Tuning a nanobody against a Pontimonas VapC-like toxin

The target was a VapC-like toxin from Pontimonas, or possibly one domain of it. Its site was mostly helical, with a few loop residues, and mixed small hydrophobic side chains with acidic and basic ones. All structures and binding outcomes here were computed, and none was measured in an experiment.

Target sequence: MRIVVEASVVVEAWINDSPLASQCRDILSSSECCVPDLVFSEVGHVFRTQERLRGVDLTHQFESFTSSPWSEYHVSEYASIAWPLRHDITFYDACYVGLALALEIPLVTLDRKLAGVATRYCEIVIPGE

Starting nanobody sequence: QVQLQESGGGSVQAGGSLKLSCAASGRLSDDYAMGWFRQAPGQDREFVATISWDGDTDYADSVKGRFTISRDNAKNTGYLQMNSLKPEDTAVYYCAAGLFGFSSYEYYYEYWGQGTQVTVSS

Modelled complex:
Amino acid sequence: MRIVVEASVVVEAWINDSPLASQCRDILSSSECCVPDLVFSEVGHVFRTQERLRGVDLTHQFESFTSSPWSEYHVSEYASIAWPLRHDITFYDACYVGLALALEIPLVTLDRKLAGVATRYCEIVIPGE
Amino acid sequence: QVQLQESGGGSVQAGGSLKLSCAASGRLSDDYAMGWFRQAPGQDREFVATISWDGDTDYADSVKGRFTISRDNAKNTGYLQMNSLKPEDTAVYYCAAGLFGFSSYEYYYEYWGQGTQVTVSS
């Protein structure tokens, strides 16, 4: 099964140790995970923030994340699908929703704001629901 | 380095109103969103509202129609107008800001205030 993975699912799966994090890891391990290439910058920024807030070193988590088998897509490859969304959602969110639309596959996210808006465009999966 | 300071908390009767403020002590990047979360005793922290730098808003279903988030970028300050308050709104309210913070996901917010108590009596 192929899915588009939004950054919140990666963050939860890699840096938390909870039932929700375990559910995120299960979905990721059982699927071909498609991502816009901006996901690496977003997750890197969040991990850096969480290092400061938690007082921990997340180097191993980030190395594990970047070495995982992601199917990466450039925004330019599906821009004609993502760009029209820019007035309904942020363009960062449009990169995920647009990819899910272009590939005709579900978007997986923990962001309920994004999920609520995106359901009109693509199938949504919210781990733990 | 940014520090956030909430103010405007207090006690009010059910049906009343309060306005919370969140002042940022340093300059936030133009792309930073602001948000409000709350935590009642014995409960997990929950999302309340968020506002993008350019003014787009989103709300938790439990507060939609009663709460209004706003921001004044020139003053580096965010606001939460809380109307028609219910005892269930009693919580510590936290202001937050983050580059990816136009979101309900708390781990996208990188700056947090210390919290201000809101108590709504029957």

Numbering runs sequentially along each chain and follows no antibody scheme. The starting binder relied mainly on its third variable loop, CDR3. Its Tyr105 and Tyr108 lay around target Ser8, its Phe100 and Glu110 met target His45, and its residues 102 to 104 faced target Asp111, Arg112 and Lys113. From CDR2, Asp58 also reached that lysine. Each step mutated the reference, meaning the best binder so far.

The first step changed phenylalanine 102 to aspartate, serine 104 to aspartate and tyrosine 108 to phenylalanine. The binder was predicted to grip the target more tightly than the starting design did. Asp102 gave up a contact with target Thr90 but formed a salt bridge with target Lys113. Asp104 kept the hydrogen bond to the backbone of target Arg112 and rested against that residue, although near the like charge of target Asp111. Phe108 lost the hydrogen bonds to target Glu6 and Ser8 while still covering Ala7, Ser8 and Val46. Elsewhere, binder Asp56 paired with target Lys113, and framework Trp112 met target Leu53. The new acids plausibly suited this basic patch, but no single mutation could be credited. All three were carried forward.

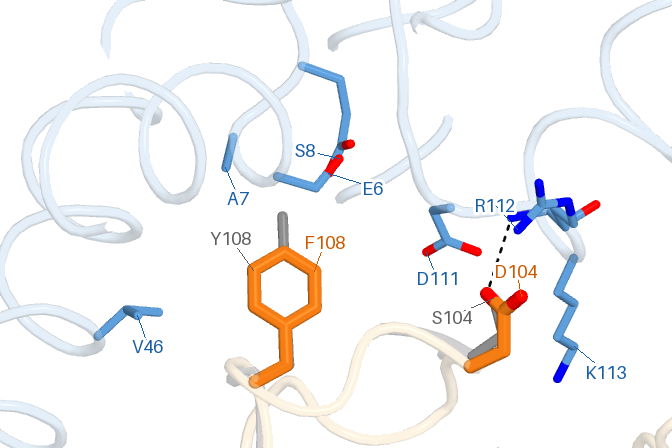
Tyrosine 108 to phenylalanine and serine 104 to aspartate, with old side chains in gray, new ones in orange, and target residues including Glu6, Ser8, Val46, Asp111 and Arg112 in blue. Each close-up shows one of several predicted models, with close polar atoms joined by dashes; the text follows the consensus of the predictions, so the two can differ.

The second step changed aspartate 102 to glycine, aspartate 104 to serine and phenylalanine 108 to methionine, and the predicted interaction was undermined. Gly102 only grazed target Lys113, whose salt bridges to binder positions 102 and 56 were gone. Ser104 still held target Arg112, while Met108 kept target Val46 but left Ala7 and Ser8. Binder Tyr105 also lost its bond to target Ser8, and binder Trp112 left target Leu53. Lost charge pairing and thinner packing could both have contributed. The reference stayed.

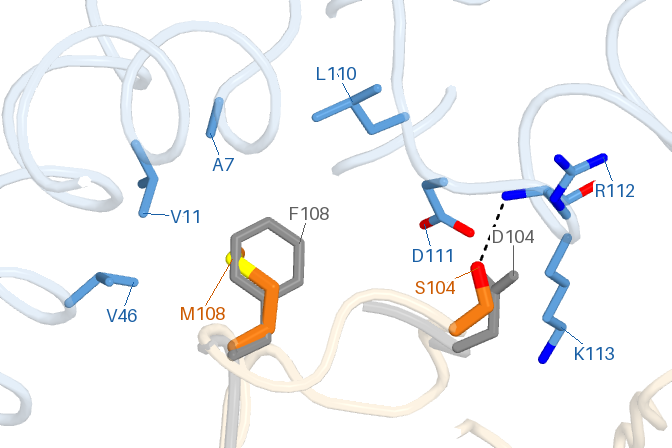
Aspartate 104 to serine and phenylalanine 108 to methionine, near target Ala7, Val46, Asp111 and Arg112.

Next came tyrosine 105 to phenylalanine. Relative to the reference, it made the modelled interaction weaker. The ring still lay against target Ser8, Val11 and Leu110, but without its hydroxyl it lost hydrogen bonds to the Glu12 side chain and the backbone of Ser8 and Glu12. New contacts from binder Tyr107 to target Val11, Asn16 and Arg54 did not make up the difference. The hydroxyl appeared to be a useful anchor, and tyrosine was retained.

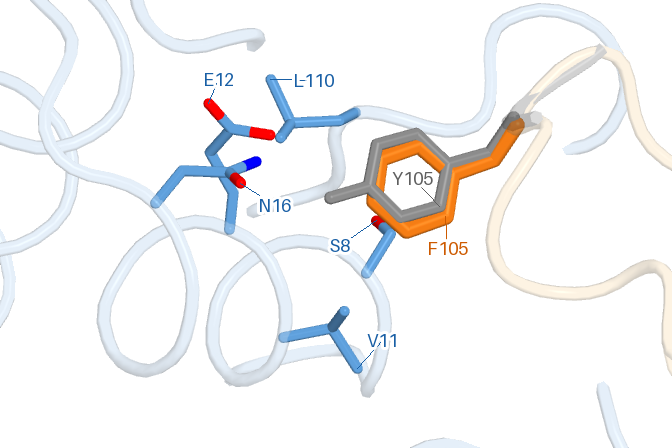
Tyrosine 105 to phenylalanine, with target Ser8, Val11, Glu12, Asn16 and Leu110.

The fourth step combined phenylalanine 100 to methionine, tyrosine 105 to aspartate and tyrosine 107 to asparagine. The prediction pointed to a far worse binder. No reliable bound arrangement emerged, so there were no new contacts to inspect. The old rings had covered much of the site, including target Glu42, His45, Val11, Leu110 and Gln50. Removing them together probably cost too much packing, and an aspartate near target Glu12 may have added repulsion. The set was discarded.

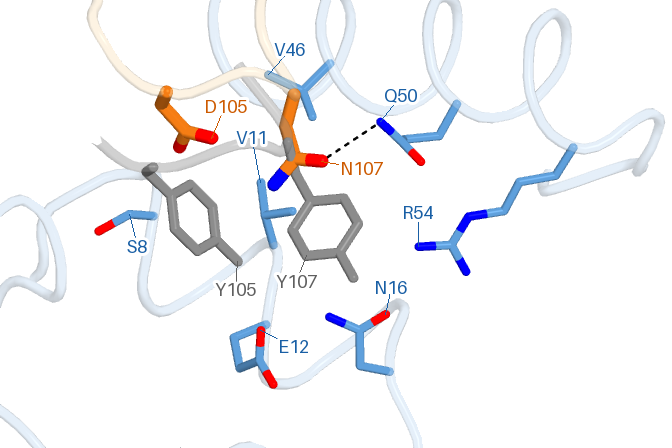
Tyrosine 105 to aspartate and tyrosine 107 to asparagine, near target Ser8, Val11, Glu12, Asn16 and Gln50.

With the mutation of glutamate 110 to serine, the binder was expected to hold the target more loosely than the reference did. Glu110 had lain along target His45 and Thr49 and hydrogen bonded to the histidine. Serine bonded to both but lost the packing. Binder Trp112 also left target Leu53, while binder Tyr107 gained target Val11. Hydrogen bonds alone seemed not to replace the acid's bulk or charge, and serine was not kept.

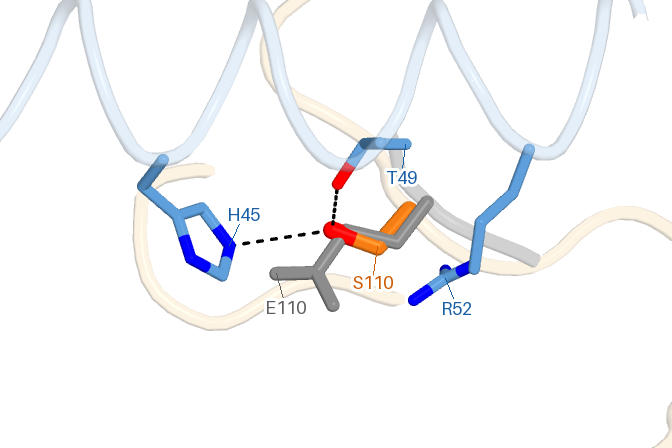
Glutamate 110 to serine, with target His45, Thr49 and Arg52.

Once the mutation of glutamate 110 to aspartate was made, the computed interaction was strengthened. Like serine, aspartate hydrogen bonded to target His45 and Thr49, but it also stayed packed against the histidine and added a backbone hydrogen bond with target Arg52. The neighbouring binder Tyr111 settled onto that arginine. Being one carbon shorter than glutamate with the same charge, aspartate apparently fitted this helical surface more closely. This design became the reference.

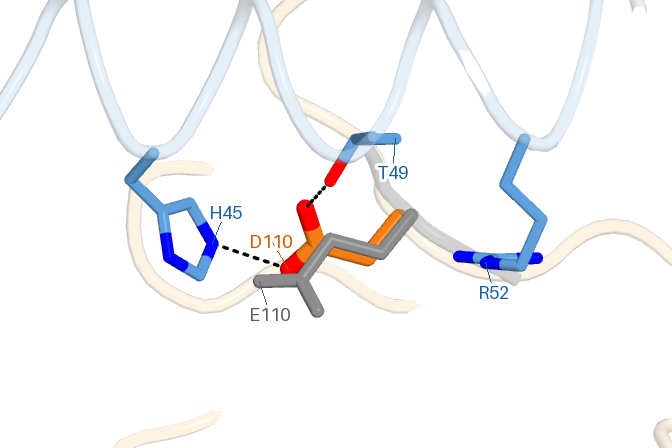
Glutamate 110 to aspartate, with target His45, Thr49 and Arg52.

Relative to that reference, phenylalanine 108 to tyrosine made the predicted interaction neither stronger nor weaker. The restored hydroxyl bonded to target Glu6 and the backbone of Ser8, and the ring kept target Ser8 and Val46 but lost Ala7. A polar group must shed water to enter an interface, so the new bonds may only have repaid that cost. The result also suggested that position 108 had not driven the first step's gain. Phe108 remained.

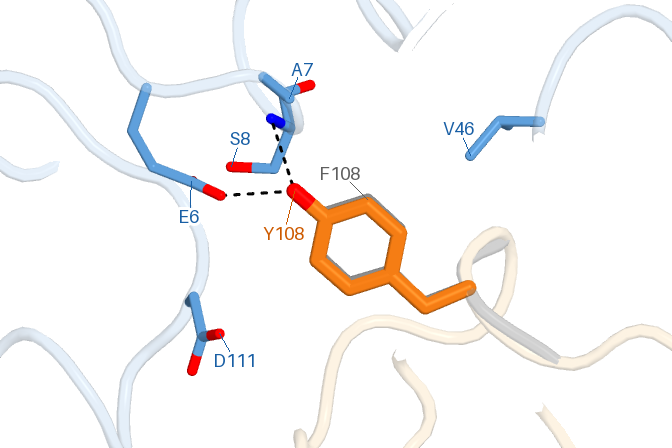
Phenylalanine 108 to tyrosine, near target Glu6, Ala7, Ser8 and Val46.

The eighth step, aspartate 104 to glutamine, gave what was predicted to be a far worse binder. Aspartate had lain against target Arg112 and bonded to its backbone, whereas the glutamine variant could not be placed on the target with confidence. Removing the like charge beside target Asp111 might have looked helpful, but a short side chain, or a negative one near the target's basic residues, seemed to matter more. Aspartate stayed.

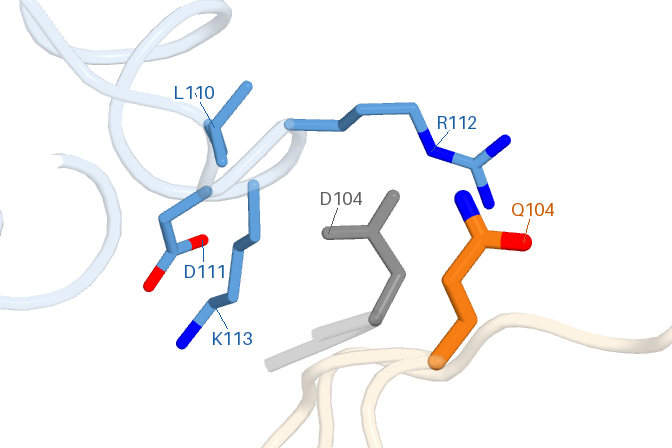
Aspartate 104 to glutamine, with target Leu110, Asp111, Arg112 and Lys113.

After the mutation of aspartate 110 to proline, the modelled grip was far looser than that of the reference. Proline touched target Thr49 but made none of aspartate's hydrogen bonds. The losses spread, as binder Leu99, Phe100 and Tyr111 parted from target His45, Glu42 and Arg52, respectively. Proline has no polar side chain and restricts the backbone, so it probably altered the loop's shape as well. It was rejected.

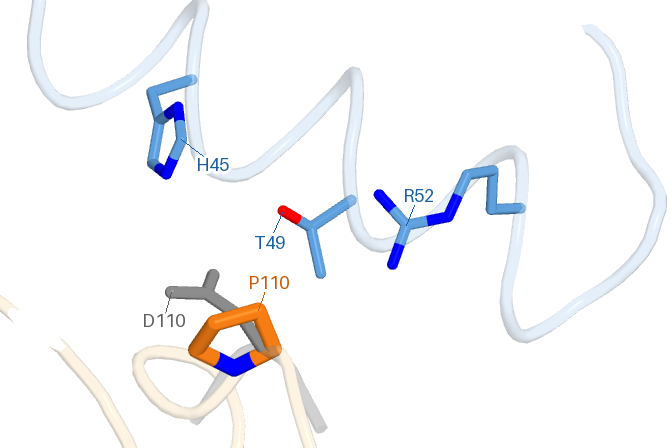
Aspartate 110 to proline, with target His45, Thr49 and Arg52.

The tenth step changed tyrosine 109 to valine, and the predicted interaction was severely undermined. Tyr109 had only brushed target Thr49 and Leu53, yet the variant yielded no trustworthy complex. The contacts did not explain this. One possibility was that the ring supported the fold of CDR3 in a way that a small, branched valine could not. Tyrosine was kept.

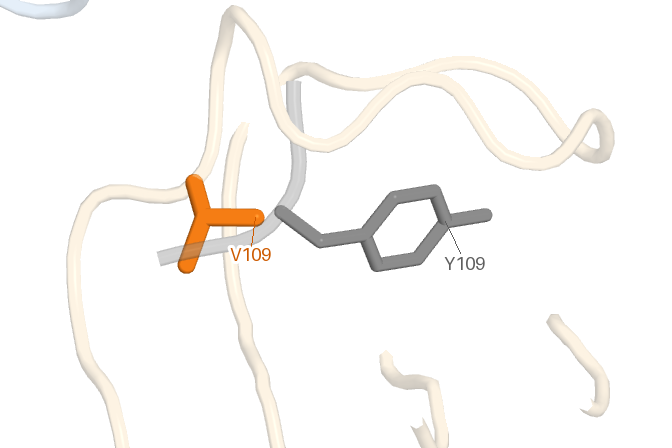
Tyrosine 109 to valine, with no target residue near enough to be drawn.

In CDR2, aspartate 58 to tyrosine made the computed interaction stronger than in the reference. Both residues rested against target Lys113, so the contacts alone gave no clear reason. An aromatic ring may have offered a broader surface to the lysine's long side chain, whose charge was already paired with binder Asp56 and Asp102. Tyr58 was carried into the new reference.

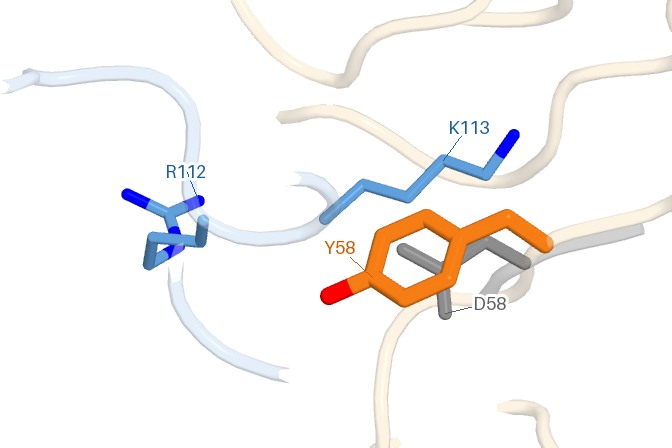
Aspartate 58 to tyrosine, with target Arg112 and Lys113.

Leucine 99 to isoleucine was, by prediction, probably a neutral change. Either side chain leaned on target His45. The two have the same size and similar hydrophobicity, and this contact seemed indifferent to where the chain branched. The reference kept leucine.

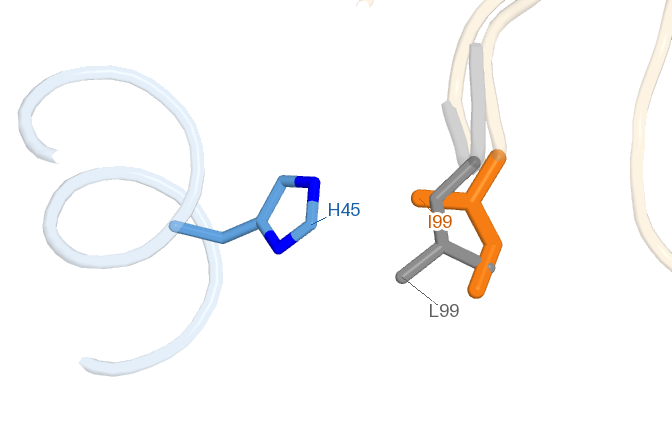
Leucine 99 to isoleucine, beside target His45.

With the mutation of aspartate 104 to histidine, the binder was predicted to grip far more loosely. In the current reference, Asp104 bonded to the backbone of both target Arg112 and Lys113 and formed a salt bridge with the arginine. The histidine variant had no dependable binding geometry. Its bulkier, mostly neutral ring was presumably unable to reproduce that close polar fit, and it was dropped.

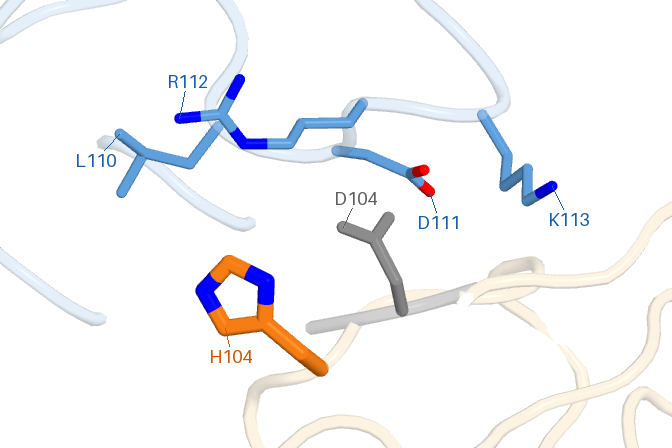
Aspartate 104 to histidine, with target Leu110, Asp111, Arg112 and Lys113.

The next step changed aspartate 104 to tryptophan, and the modelled interaction was greatly weakened. Tryptophan lay against target Arg112, but without the hydrogen bonds or salt bridge. Binder Asp56 lost its salt bridge to target Lys113, binder Asp102 lost its packing there, and binder Leu99 left target His45. Together with glutamine and histidine, this suggested that larger, uncharged residues suited the position poorly. Asp104 again remained.

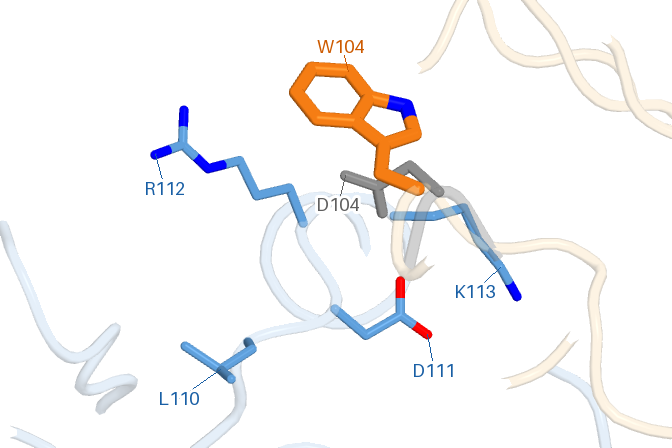
Aspartate 104 to tryptophan, with target Leu110, Asp111, Arg112 and Lys113.

Relative to the reference, tyrosine 107 to asparagine left the predicted interaction about as strong. Tyrosine had rested on target Asn16 and Gln50. Asparagine kept the Gln50 contact, added a backbone hydrogen bond there and bonded to target Arg54, while binder Tyr105 lost its bond to target Ser8. Gains and losses apparently balanced, which implied that this mutation alone did not account for the fourth step's result. The reference was unchanged.

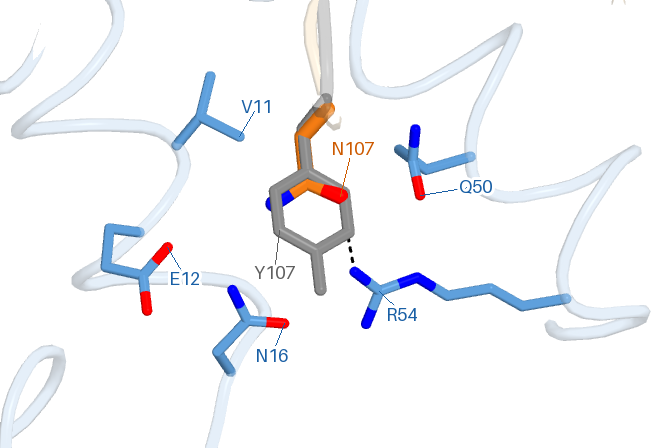
Tyrosine 107 to asparagine, near target Asn16, Gln50 and Arg54.

Tyrosine 105 to leucine was computed to give a far worse binder. Leucine touched target Leu110 and Asp111, but no longer covered Ser8 and Val11 or bonded to Ser8 and Glu12. Binder Tyr107 traded target Asn16 for Val11, binder Phe100 met target Tyr92, and binder Asp102 came near the like charge of target Asp93. Read alongside the milder loss with phenylalanine, this suggested that both ring and hydroxyl mattered. Tyrosine stayed.

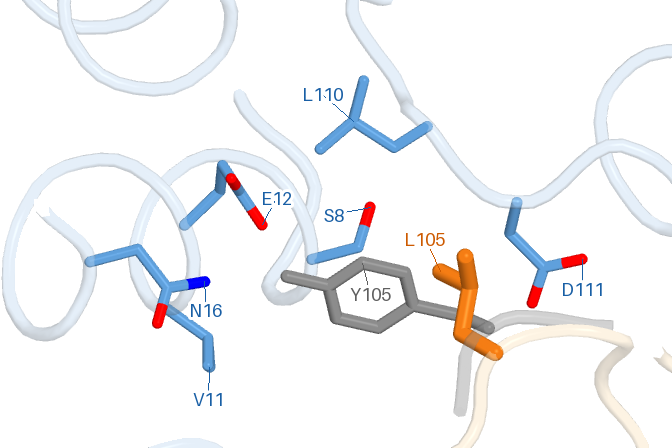
Tyrosine 105 to leucine, near target Ser8, Val11, Glu12, Leu110 and Asp111.

After the mutation of tyrosine 111 to aspartate, the binder was expected to grip about as tightly as the reference. Packing against target Arg52 gave way to a salt bridge with it, and binder Gln1 also reached the arginine. Arginine can partner either a ring or an acid, and here the two seemed interchangeable. The mutation was not adopted.

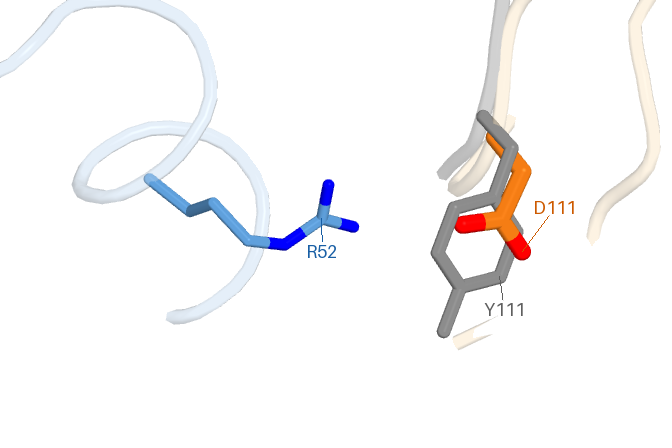
Tyrosine 111 to aspartate, beside target Arg52.

The eighteenth step combined tyrosine 58 to histidine, serine 103 to tyrosine and tyrosine 107 to glutamate. The predicted interaction was badly undermined. His58 still touched target Lys113. Tyr103 replaced serine's hydrogen bond to target Asp111 with one to target Asp93 and pressed against both. Glu107 contacted target Val11, Asn16 and Gln50 and formed a salt bridge with Arg54, but sat near the negative charge of target Glu12. Binder Asp102 lost its packing against target Lys113, and binder Tyr105 its bond to target Ser8. Crowding or repulsion may have outweighed the new contacts, though no one mutation could be blamed. None was kept.

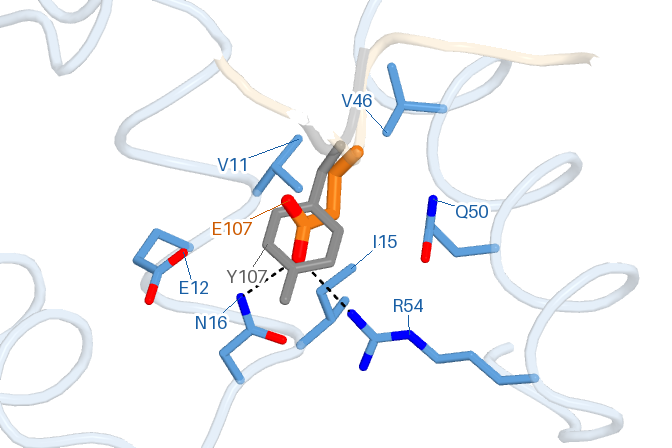
Tyrosine 107 to glutamate, near target Val11, Glu12, Asn16, Gln50 and Arg54.

The best design overall was the reference set at the eleventh step, which differed from the start by Tyr58, Asp102, Asp104, Phe108 and Asp110. It was predicted to bind far better than the starting nanobody, and its interface was modelled with confidence.

Final nanobody sequence: QVQLQESGGGSVQAGGSLKLSCAASGRLSDDYAMGWFRQAPGQDREFVATISWDGDTYYADSVKGRFTISRDNAKNTGYLQMNSLKPEDTAVYYCAAGLFGDSDYEYFYDYWGQGTQVTVSS

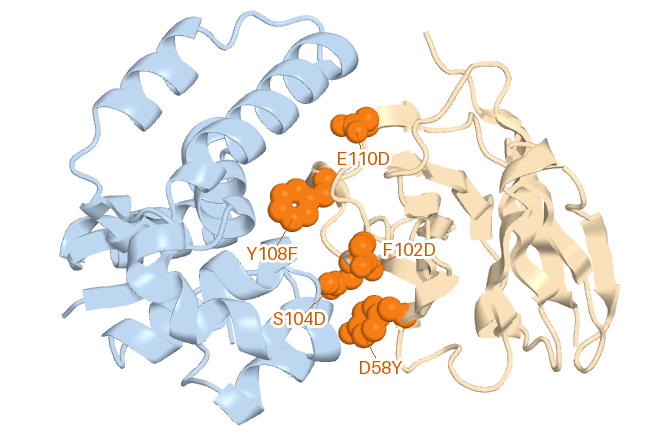
The whole final complex, with the target in pale blue, the binder in pale orange and the side chains that differ from the start as orange spheres.

The predictions favored a binder with tyrosine at 105, its ring against target Ser8, Val11 and Leu110 and its hydroxyl reaching Glu12. They favored short acids on either side: binder Asp104 at target Arg112 and Lys113, and binder Asp110 at target His45, Thr49 and Arg52. Around target Lys113, they preferred tyrosine to aspartate at binder position 58, alongside acids at 56 and 102 whose separate contributions were never isolated. Other binder positions allowed a choice, with phenylalanine or tyrosine at 108, leucine or isoleucine at 99, tyrosine or asparagine at 107, and tyrosine or aspartate at 111. The predictions argued against larger uncharged residues at 104, losing the hydroxyl or ring at 105, serine and especially proline at 110, and valine in place of binder Tyr109, even though that residue hardly met the target.